# A nanobody interface on 7,8-dihydroneopterin aldolase

A lone arginine stands among the acidic side chains of a largely helical site on bacterial 7,8-dihydroneopterin aldolase, the target of this nanobody. All structures are predictions, and each substitution's effect is judged from how the modelled interface scores, not by experiment.

Target sequence: MRARRGADGGPGYRGAVTVTVELYGLEVAGAHGVEEEERRRPQPFLYDLWLEVPDAATSDRLEATVDYRDVVSCVQEVSAGRQFQLLEAMAAAVADALVDGFELEAARVRVRKPSVRLEASVEWTAATVERRRP

Starting nanobody: EVQLVESGGGLVQPGGSLRLSCTASGMIGVIIRMGWYRQAPGNQRELAATINKNGSTRYADSVKGRFTISRDKNTVYLQMNSLKPEDTAVYYCHLMLLGDDGRVNNYWGQGTQVTVSS

Predicted complex (target, then binder):
Amino acid sequence: MRARRGADGGPGYRGAVTVTVELYGLEVAGAHGVEEEERRRPQPFLYDLWLEVPDAATSDRLEATVDYRDVVSCVQEVSAGRQFQLLEAMAAAVADALVDGFELEAARVRVRKPSVRLEASVEWTAATVERRRP
Amino acid sequence: EVQLVESGGGLVQPGGSLRLSCTASGMIGVIIRMGWYRQAPGNQRELAATINKNGSTRYADSVKGRFTISRDKNTVYLQMNSLKPEDTAVYYCHLMLLGDDGRVNNYWGQGTQVTVSS
């Protein structure tokens, strides 16, 4: 039996309050990239997360909140569990895992690649994916 | 198929102790978190305690200092001391698993009854 999804309001209920829990700059080393040489050893990637949690999360109850330590563990394991070529795929995989694992209303995930080299000065490139609970 | 087998529930007097165990089997993937949730009649299921893959634990305020969660491989334990009538509930084992397909799934045991009554 899967964990119960967030609840909608009943009769007379005002619309659900959406809370976004945020985590920025989670650094996870991973052997990802389009070129095979990039995948030979880990390089740093930064994850930025926007997690929309169910209305119950505003109740100041432990079971209604997301534990950042579990979120970090999940992101780390998704990264470690396969090699990705594209930032888009990395962001999508993390977003899917977070929405399903933590019963979120939505997860928006940005993966930043700071070690990119381009003809111009660029601090990083990134891809952002948002998954919403179906 | 993933299966969770719980044991250790029962009837105990106030102040007593019980030790719950839950063994997970049939898994392919990485355990992100295991834990115990409980549901008293008329209430929603609520967190009691969790332990993640790195050993970090989390407890509901109502059980802190009385309950201790621990894990040995695929088995999670809940040591429940100084039990009170309000601890009476069905206790469900919970597993959060990152499968080899890259998906995260949550699994629940069938539940074990804990009754604290004189």
């Amino acid at each position: 039996m899967r964990a119960r999804r967030g609840a909608d309001g009943g009769p007379g209920y005002r619309g659900a309050v959406t809370v976004t829990v945020e985590l920025y700059g989670l650094e996870v080393a991973g052997a990802h990239g389009v070129e095979e040489e990039e995948r030979r050893r880990p390089q740093p990637f930064l994850y930025d997360l926007w997690l929309e949690v169910p209305d119950a999360a505003t109740s100041d109850r432990l079971e209604a909140t997301v534990d950042y330590r579990d979120v970090v563990s999940c992101v780390q394991e998704v990264s470690a569990g396969r090699q990705f070529q594209l930032l888009e795929a990395m962001a999508a995989a993390v977003a899917d895992a977070l929405v399903d694992g933590f019963e979120l209303e939505a997860a928006r995930v940005r993966v930043r690649k700071p070690s990119v080299r381009l003809e111009a000065s660029v601090e990083w490139t990134a891809a952002t994916v948002e998954r919403r609970r179906p | 198929e993933v299966q969770l087998v719980e044991s250790g529930g029962g009837l105990v007097q106030p102040g007593g102790s019980l030790r719950l165990s839950c063994t997970a089997s049939g898994m392919i993937g990485v355990i992100i978190r295991m834990g115990w949730y409980r549901q008293a009649p008329g209430n929603q299921r609520e967190l009691a305690a969790t332990i993640n893959k790195n050993g970090s634990t989390r407890y509901a305020d109502s059980v802190k200092g009385r309950f201790t969660i621990s894990r040995d491989k695929n088995t999670v334990y809940l040591q429940m001391n100084s039990l009170k009538p309000e601890d009476t509930a069905v206790y469900y084992c919970h597993l959060m698993l990152l499968g080899d397909d890259g998906r995260v799934n949550n699994y629940w045991g069938q539940g074990t009854q804990v009754t604290v009554s004189s």

Numbering is sequential along each chain and follows no antibody scheme. The arginine, target Arg69, lies in a helix with Asp70, Ser73 and Glu77, which CDR1 and CDR2 contact. CDR3 reaches target Ala97 through Phe102. Substitutions are always in the binder, and each variant is compared with the parent sequence, the best design up to that point.

## CDR1 and the edges of the site

Together, Ile32 to Val, Arg58 to Lys and Gly102 to Ser are predicted to be strongly deleterious. In the parent, Ile32 rests on target Cys74 and Glu77, Arg58 forms a salt bridge with target Asp67 and a hydrogen bond to the Leu62 backbone, and binder Gly102 grazes target Ala97. The variant has no reliable pose, and the loss cannot be assigned to one substitution.

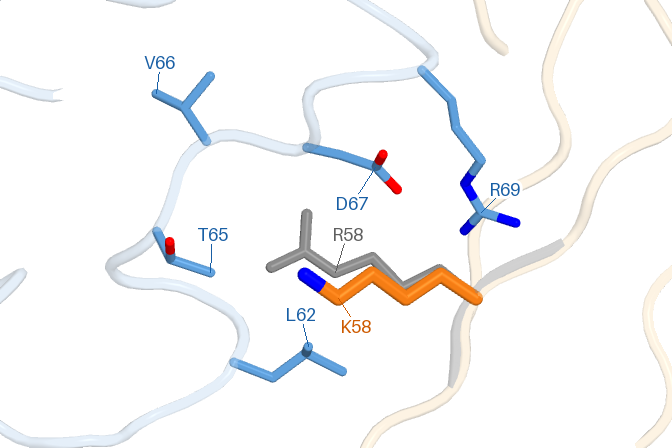
Arg58 to Lys, overlaid on the parent's pose near target Leu62, Asp67 and Arg69, with the old side chain gray, the new one orange and target residues blue. These views use one predicted model apiece and draw its polar contacts as dashes; the text counts only contacts that most of the models share.

Val30 to Ser, in CDR1, is predicted to improve binding. Valine lies against target Glu77, whereas serine only brushes it. Binder Ile32 now reaches target Ser73, and binder Asn52 gains hydrogen bonds to Ser73 and the Arg69 backbone. A smaller residue may let the loops settle against the helix. This variant becomes the parent sequence.

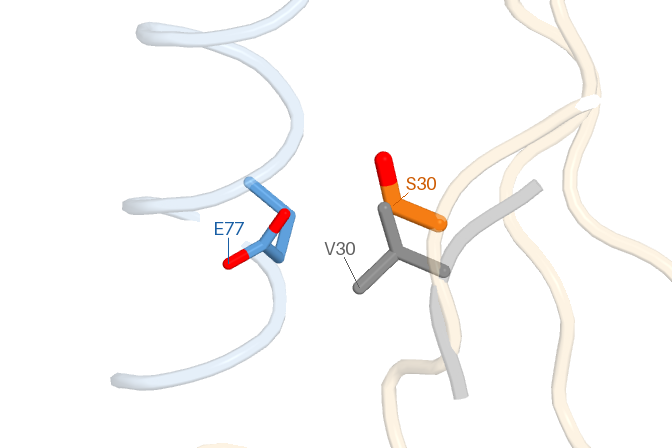
Val30 to Ser beside target Glu77.

Ser30 to Trp scores far below the new parent. Tryptophan hydrogen-bonds to the backbone of target Glu77 and contacts Ala80 and Gly81, but the nanobody adopts a different pose. The original arrangement probably cannot accommodate so large a ring, and Ser30 stays.

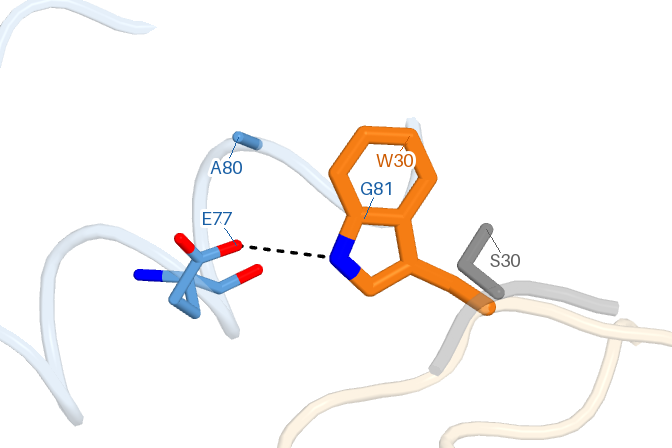
Ser30 to Trp near target Glu77, Ala80 and Gly81, with the parent overlaid on the new pose.

## CDR2 and its neighbors along the Arg69 helix

Predicted affinity decreases with Lys53 to Ser. A salt bridge to target Glu77 gives way to a hydrogen bond, and the pose shifts. Binder Asn52 and Thr57 lose their hydrogen bonds to target Arg69, Ser56 loses contact with it, and binder Arg58 moves close to its like charge. This rearrangement may matter as much as the lost bridge. The parent is kept.

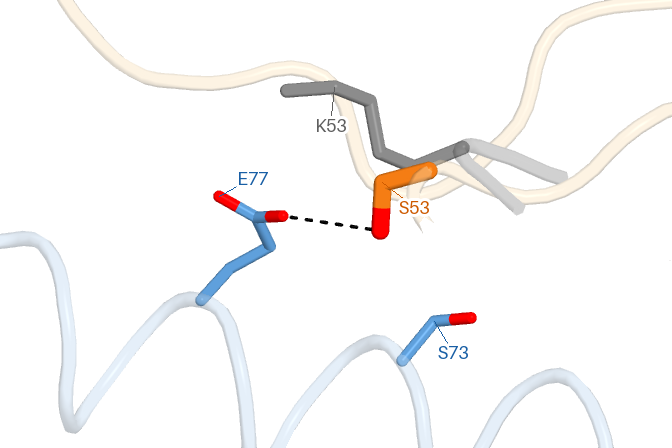
Lys53 to Ser near target Ser73 and Glu77.

Ser56 to Glu is computed to be favorable. Both residues lie against target Arg69, and the added negative charge plausibly complements it, although no salt bridge appears. Binder Lys53 gains contact with target Ser73 and a hydrogen bond to Gln76, and framework Leu47 meets target Glu63, while Asn52 loses its bond to the Arg69 backbone. Glu56 is carried forward.

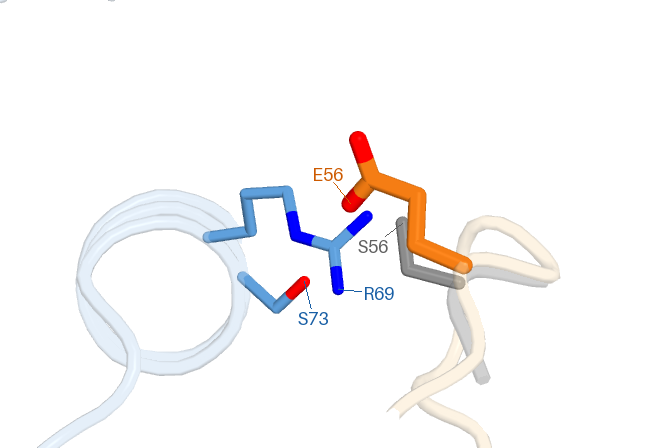
Ser56 to Glu near target Arg69 and Ser73.

Thr50 to Gln is predicted to impair binding severely. Threonine scarcely reaches target Asp70, while glutamine hydrogen-bonds to it, so the contacts do not explain the loss. The parent retains Thr50.

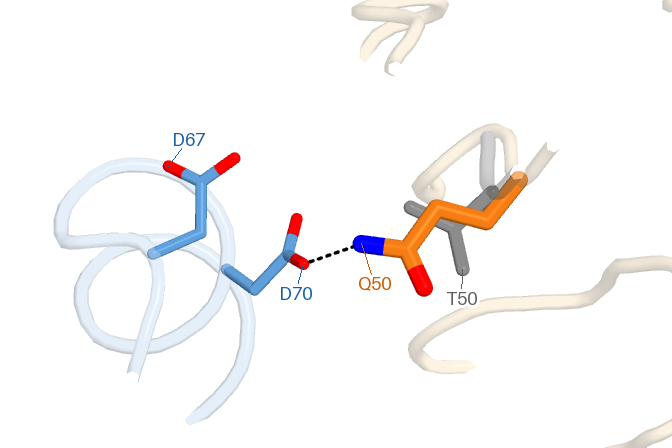
Thr50 to Gln near target Asp67 and Asp70.

Arg33 to Lys, Lys53 to Ser and Asn106 to His, one in each CDR, are jointly predicted to be beneficial. Lys33 preserves the salt bridge to target Asp70. Ser53 trades lysine's bonds with target Gln76 and Glu77 for hydrogen bonds to Ser73 and Glu77. His106 keeps a hydrogen bond to the target backbone at Gly101 but drops the one at Asp100, which binder Val104 now engages through its own backbone.

All three enter the parent sequence, and none can be credited individually. Ser53 scored below lysine when introduced alone into an earlier parent, so its effect may depend on the surrounding sequence.

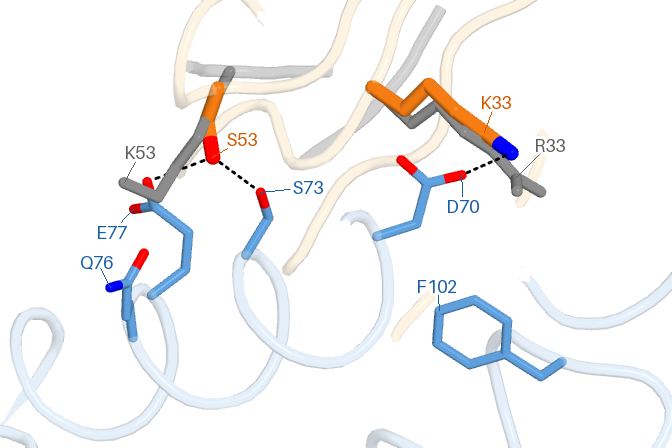
Lys53 to Ser and Arg33 to Lys near target Asp70, Ser73, Gln76 and Glu77.

Arg58 to His is predicted to be neutral. In this parent, Arg58 only skims target Glu63, Ala64, Asp67 and Arg69, so there is apparently little to lose. Histidine contacts target Leu62 and hydrogen-bonds to Glu63 without a clear computed gain, and arginine stays.

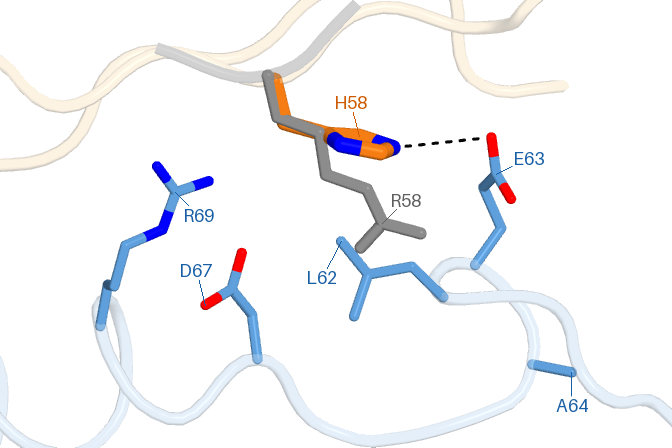
Arg58 to His near target Leu62, Glu63, Asp67 and Arg69.

## The surface around Ser73

The combination of Ser30 to Asn, Ile32 to Leu and Asn54 to Ser scores below the parent. Asn30 lacks the hydrogen bond that Ser30 now makes to target Glu77. Leu32 still meets target Cys74 and Glu77 but misses Ser73, and the shorter Ser54 loses asparagine's bonds to Ser73 and Gln76. Binder Asn52 also releases Ser73. A looser hold on that serine is a likely cause, though no substitution is isolated. None is retained.

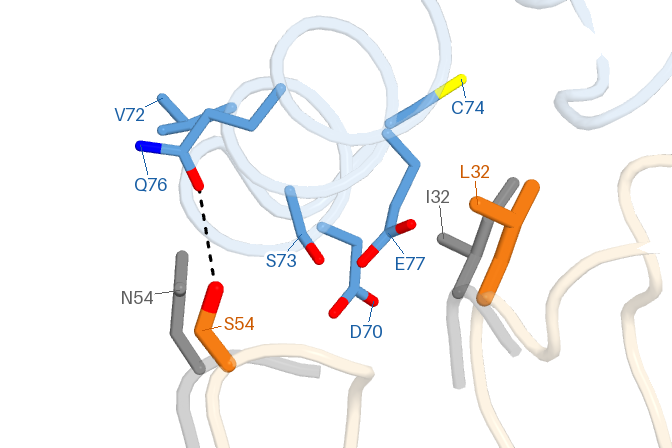
Ile32 to Leu and Asn54 to Ser near target Ser73, Cys74, Gln76 and Glu77.

Glu56 to Asp leaves predicted affinity about unchanged. The shorter acid still lies against target Arg69, suggesting that charge matters more here than reach. Glu56 remains.

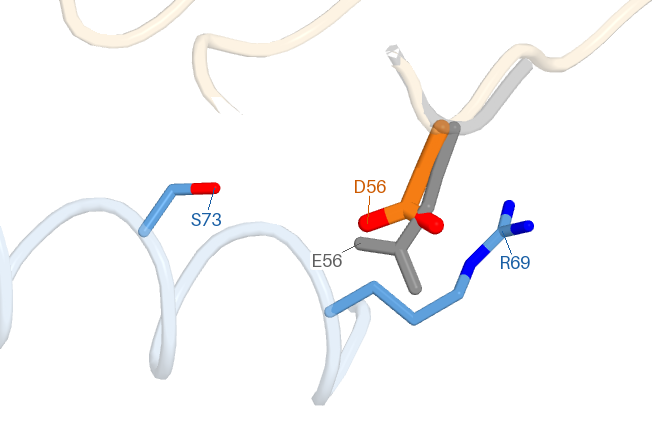
Glu56 to Asp near target Arg69 and Ser73.

Ser30 to Gly scores level with the parent, although target Glu77 loses its hydrogen bonds from binder positions 30 and 53. Given the valine and tryptophan results, small size appears more important at position 30 than a hydroxyl. The parent keeps serine.

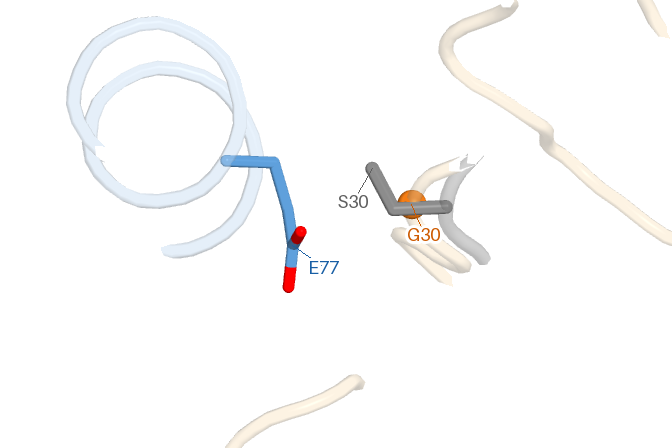
Ser30 to Gly beside target Glu77.

## CDR3 at Asp100

Arg103 to Glu is computed to be unfavorable. Arginine forms a salt bridge with target Asp100, whereas glutamate makes no lasting target contact. Neighboring Val104 also loses its packing and backbone hydrogen bond with Asp100. Charge repulsion probably loosens this part of the loop, and Arg103 is kept.

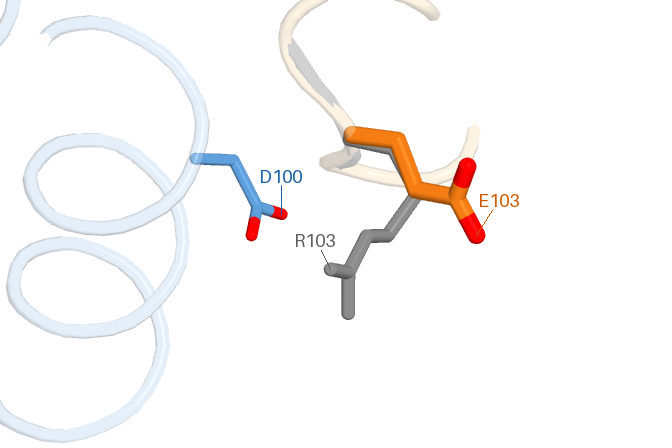
Arg103 to Glu beside target Asp100.

Val104 to Asn is predicted to be deleterious. Asparagine preserves valine's contacts with target Ala97, Asp100 and Gly101 and adds a hydrogen bond to the Ala97 backbone, while binder Ile32 slips off target Ser73. The new bond may not repay the cost of placing a polar amide against a largely nonpolar patch. Valine stays.

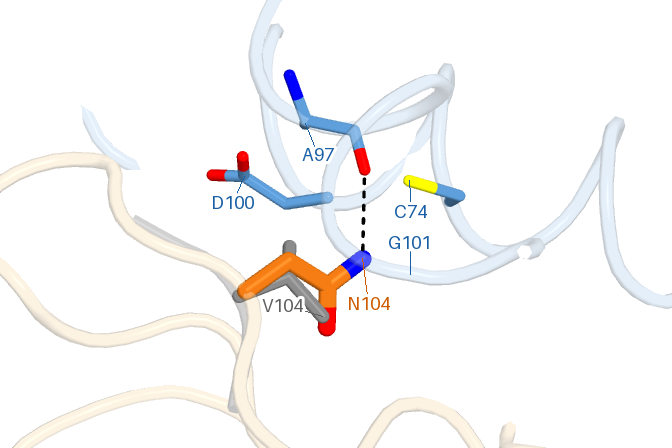
Val104 to Asn near target Ala97, Asp100 and Gly101.

## Contacts across the three loops

With Ser53 to His, predicted affinity decreases. Histidine keeps the hydrogen bonds to target Ser73 and Glu77 and also presses against both residues and Gln76. However, binder Asn52 and Asn54 lose their bonds to Ser73, even as the Ile32 backbone gains one. The rigid ring may disturb its neighbors in a way that serine and flexible lysine do not. Ser53 remains.

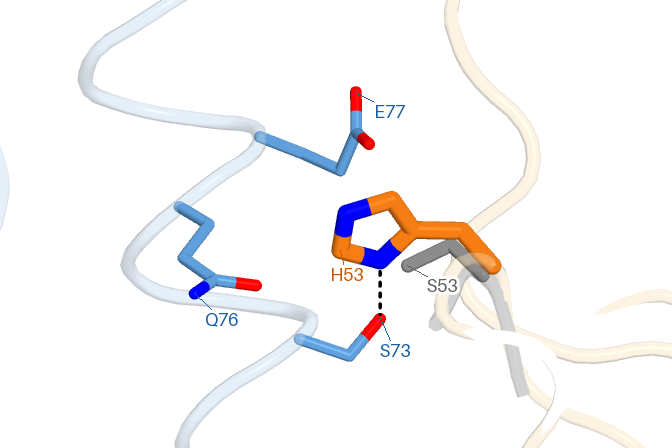
Ser53 to His near target Ser73, Gln76 and Glu77.

Combining Ile31 to Leu, Arg58 to Lys and Val104 to Glu is predicted to impair binding greatly. No dependable pose emerges. In the parent, Ile31 and Arg58 touch the target only lightly, while Val104 sits against target Ala97, Asp100 and Gly101. An acid beside Asp100 is a plausible cause, but Lys58 also appeared in the other variant without a reliable pose, and neither is tested alone. The parent is unchanged.

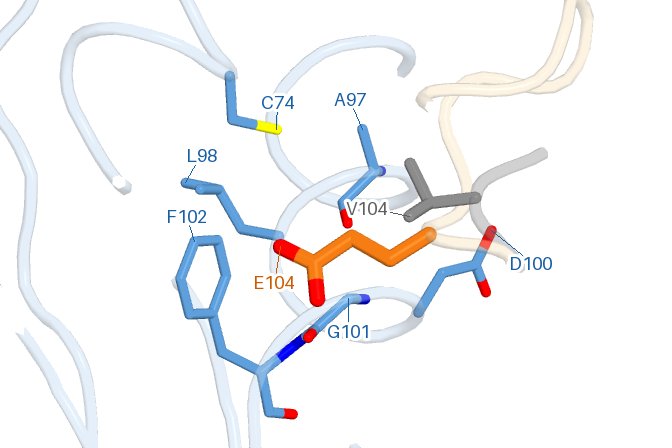
Val104 to Glu, overlaid on the parent's pose near target Ala97, Asp100, Gly101 and Phe102.

Thr57 to Asp is predicted to be neutral. Both residues hydrogen-bond to target Arg69 through their own backbone, which probably explains why the side chain makes little difference. Threonine is retained.

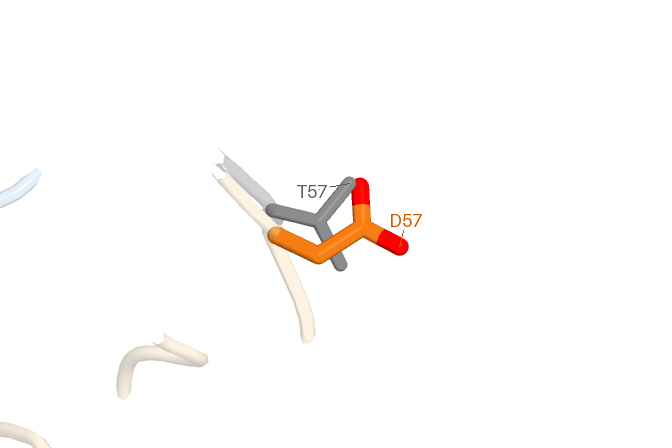
Thr57 to Asp, with no target residue near enough to be drawn.

## What the target favors

The best design carries Val30 to Ser, Arg33 to Lys, Lys53 to Ser, Ser56 to Glu and Asn106 to His. It scores far above the starting nanobody, and its interface is predicted with confidence.

Final nanobody: EVQLVESGGGLVQPGGSLRLSCTASGMIGSIIKMGWYRQAPGNQRELAATINSNGETRYADSVKGRFTISRDKNTVYLQMNSLKPEDTAVYYCHLMLLGDDGRVNHYWGQGTQVTVSS

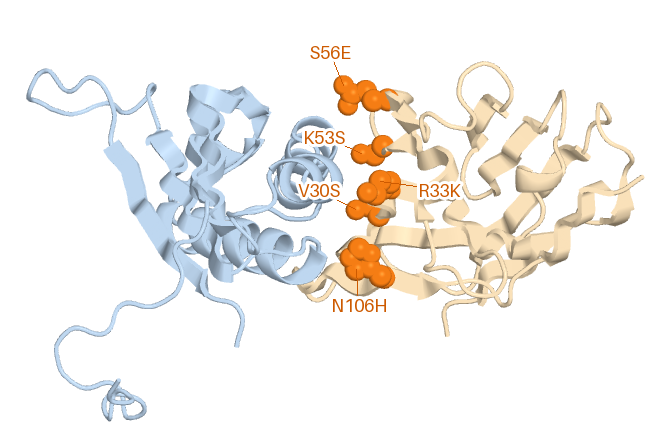
The final complex, with the target pale blue, the binder pale orange and side chains that differ from the start as orange spheres.

The predictions favor complementary charges: an acid at binder position 56 beside target Arg69, and arginine at 103 facing target Asp100. Both basic residues modelled at binder position 33 pair with target Asp70. Between these charges, binder Asn52, Ser53 and Asn54 share hydrogen bonds to target Ser73, with further bonds to Asp70, Glu77 and Gln76, respectively.

Nonpolar binder residues complete the modelled interface, with Ile32 on target Cys74, Val104 on Ala97 and Gly101, and the unvaried Met96 and Leu98 on Phe102 and Val78. Binder position 30 favors serine or glycine, while position 57 tolerates aspartate and position 58 histidine.

The predictions disfavor tryptophan at binder position 30, glutamine at 50, histidine at 53, an acid at 103 and asparagine at 104. Several of these make new hydrogen bonds yet score lower, so an added contact is best judged together with its effect on the pose and on neighboring residues.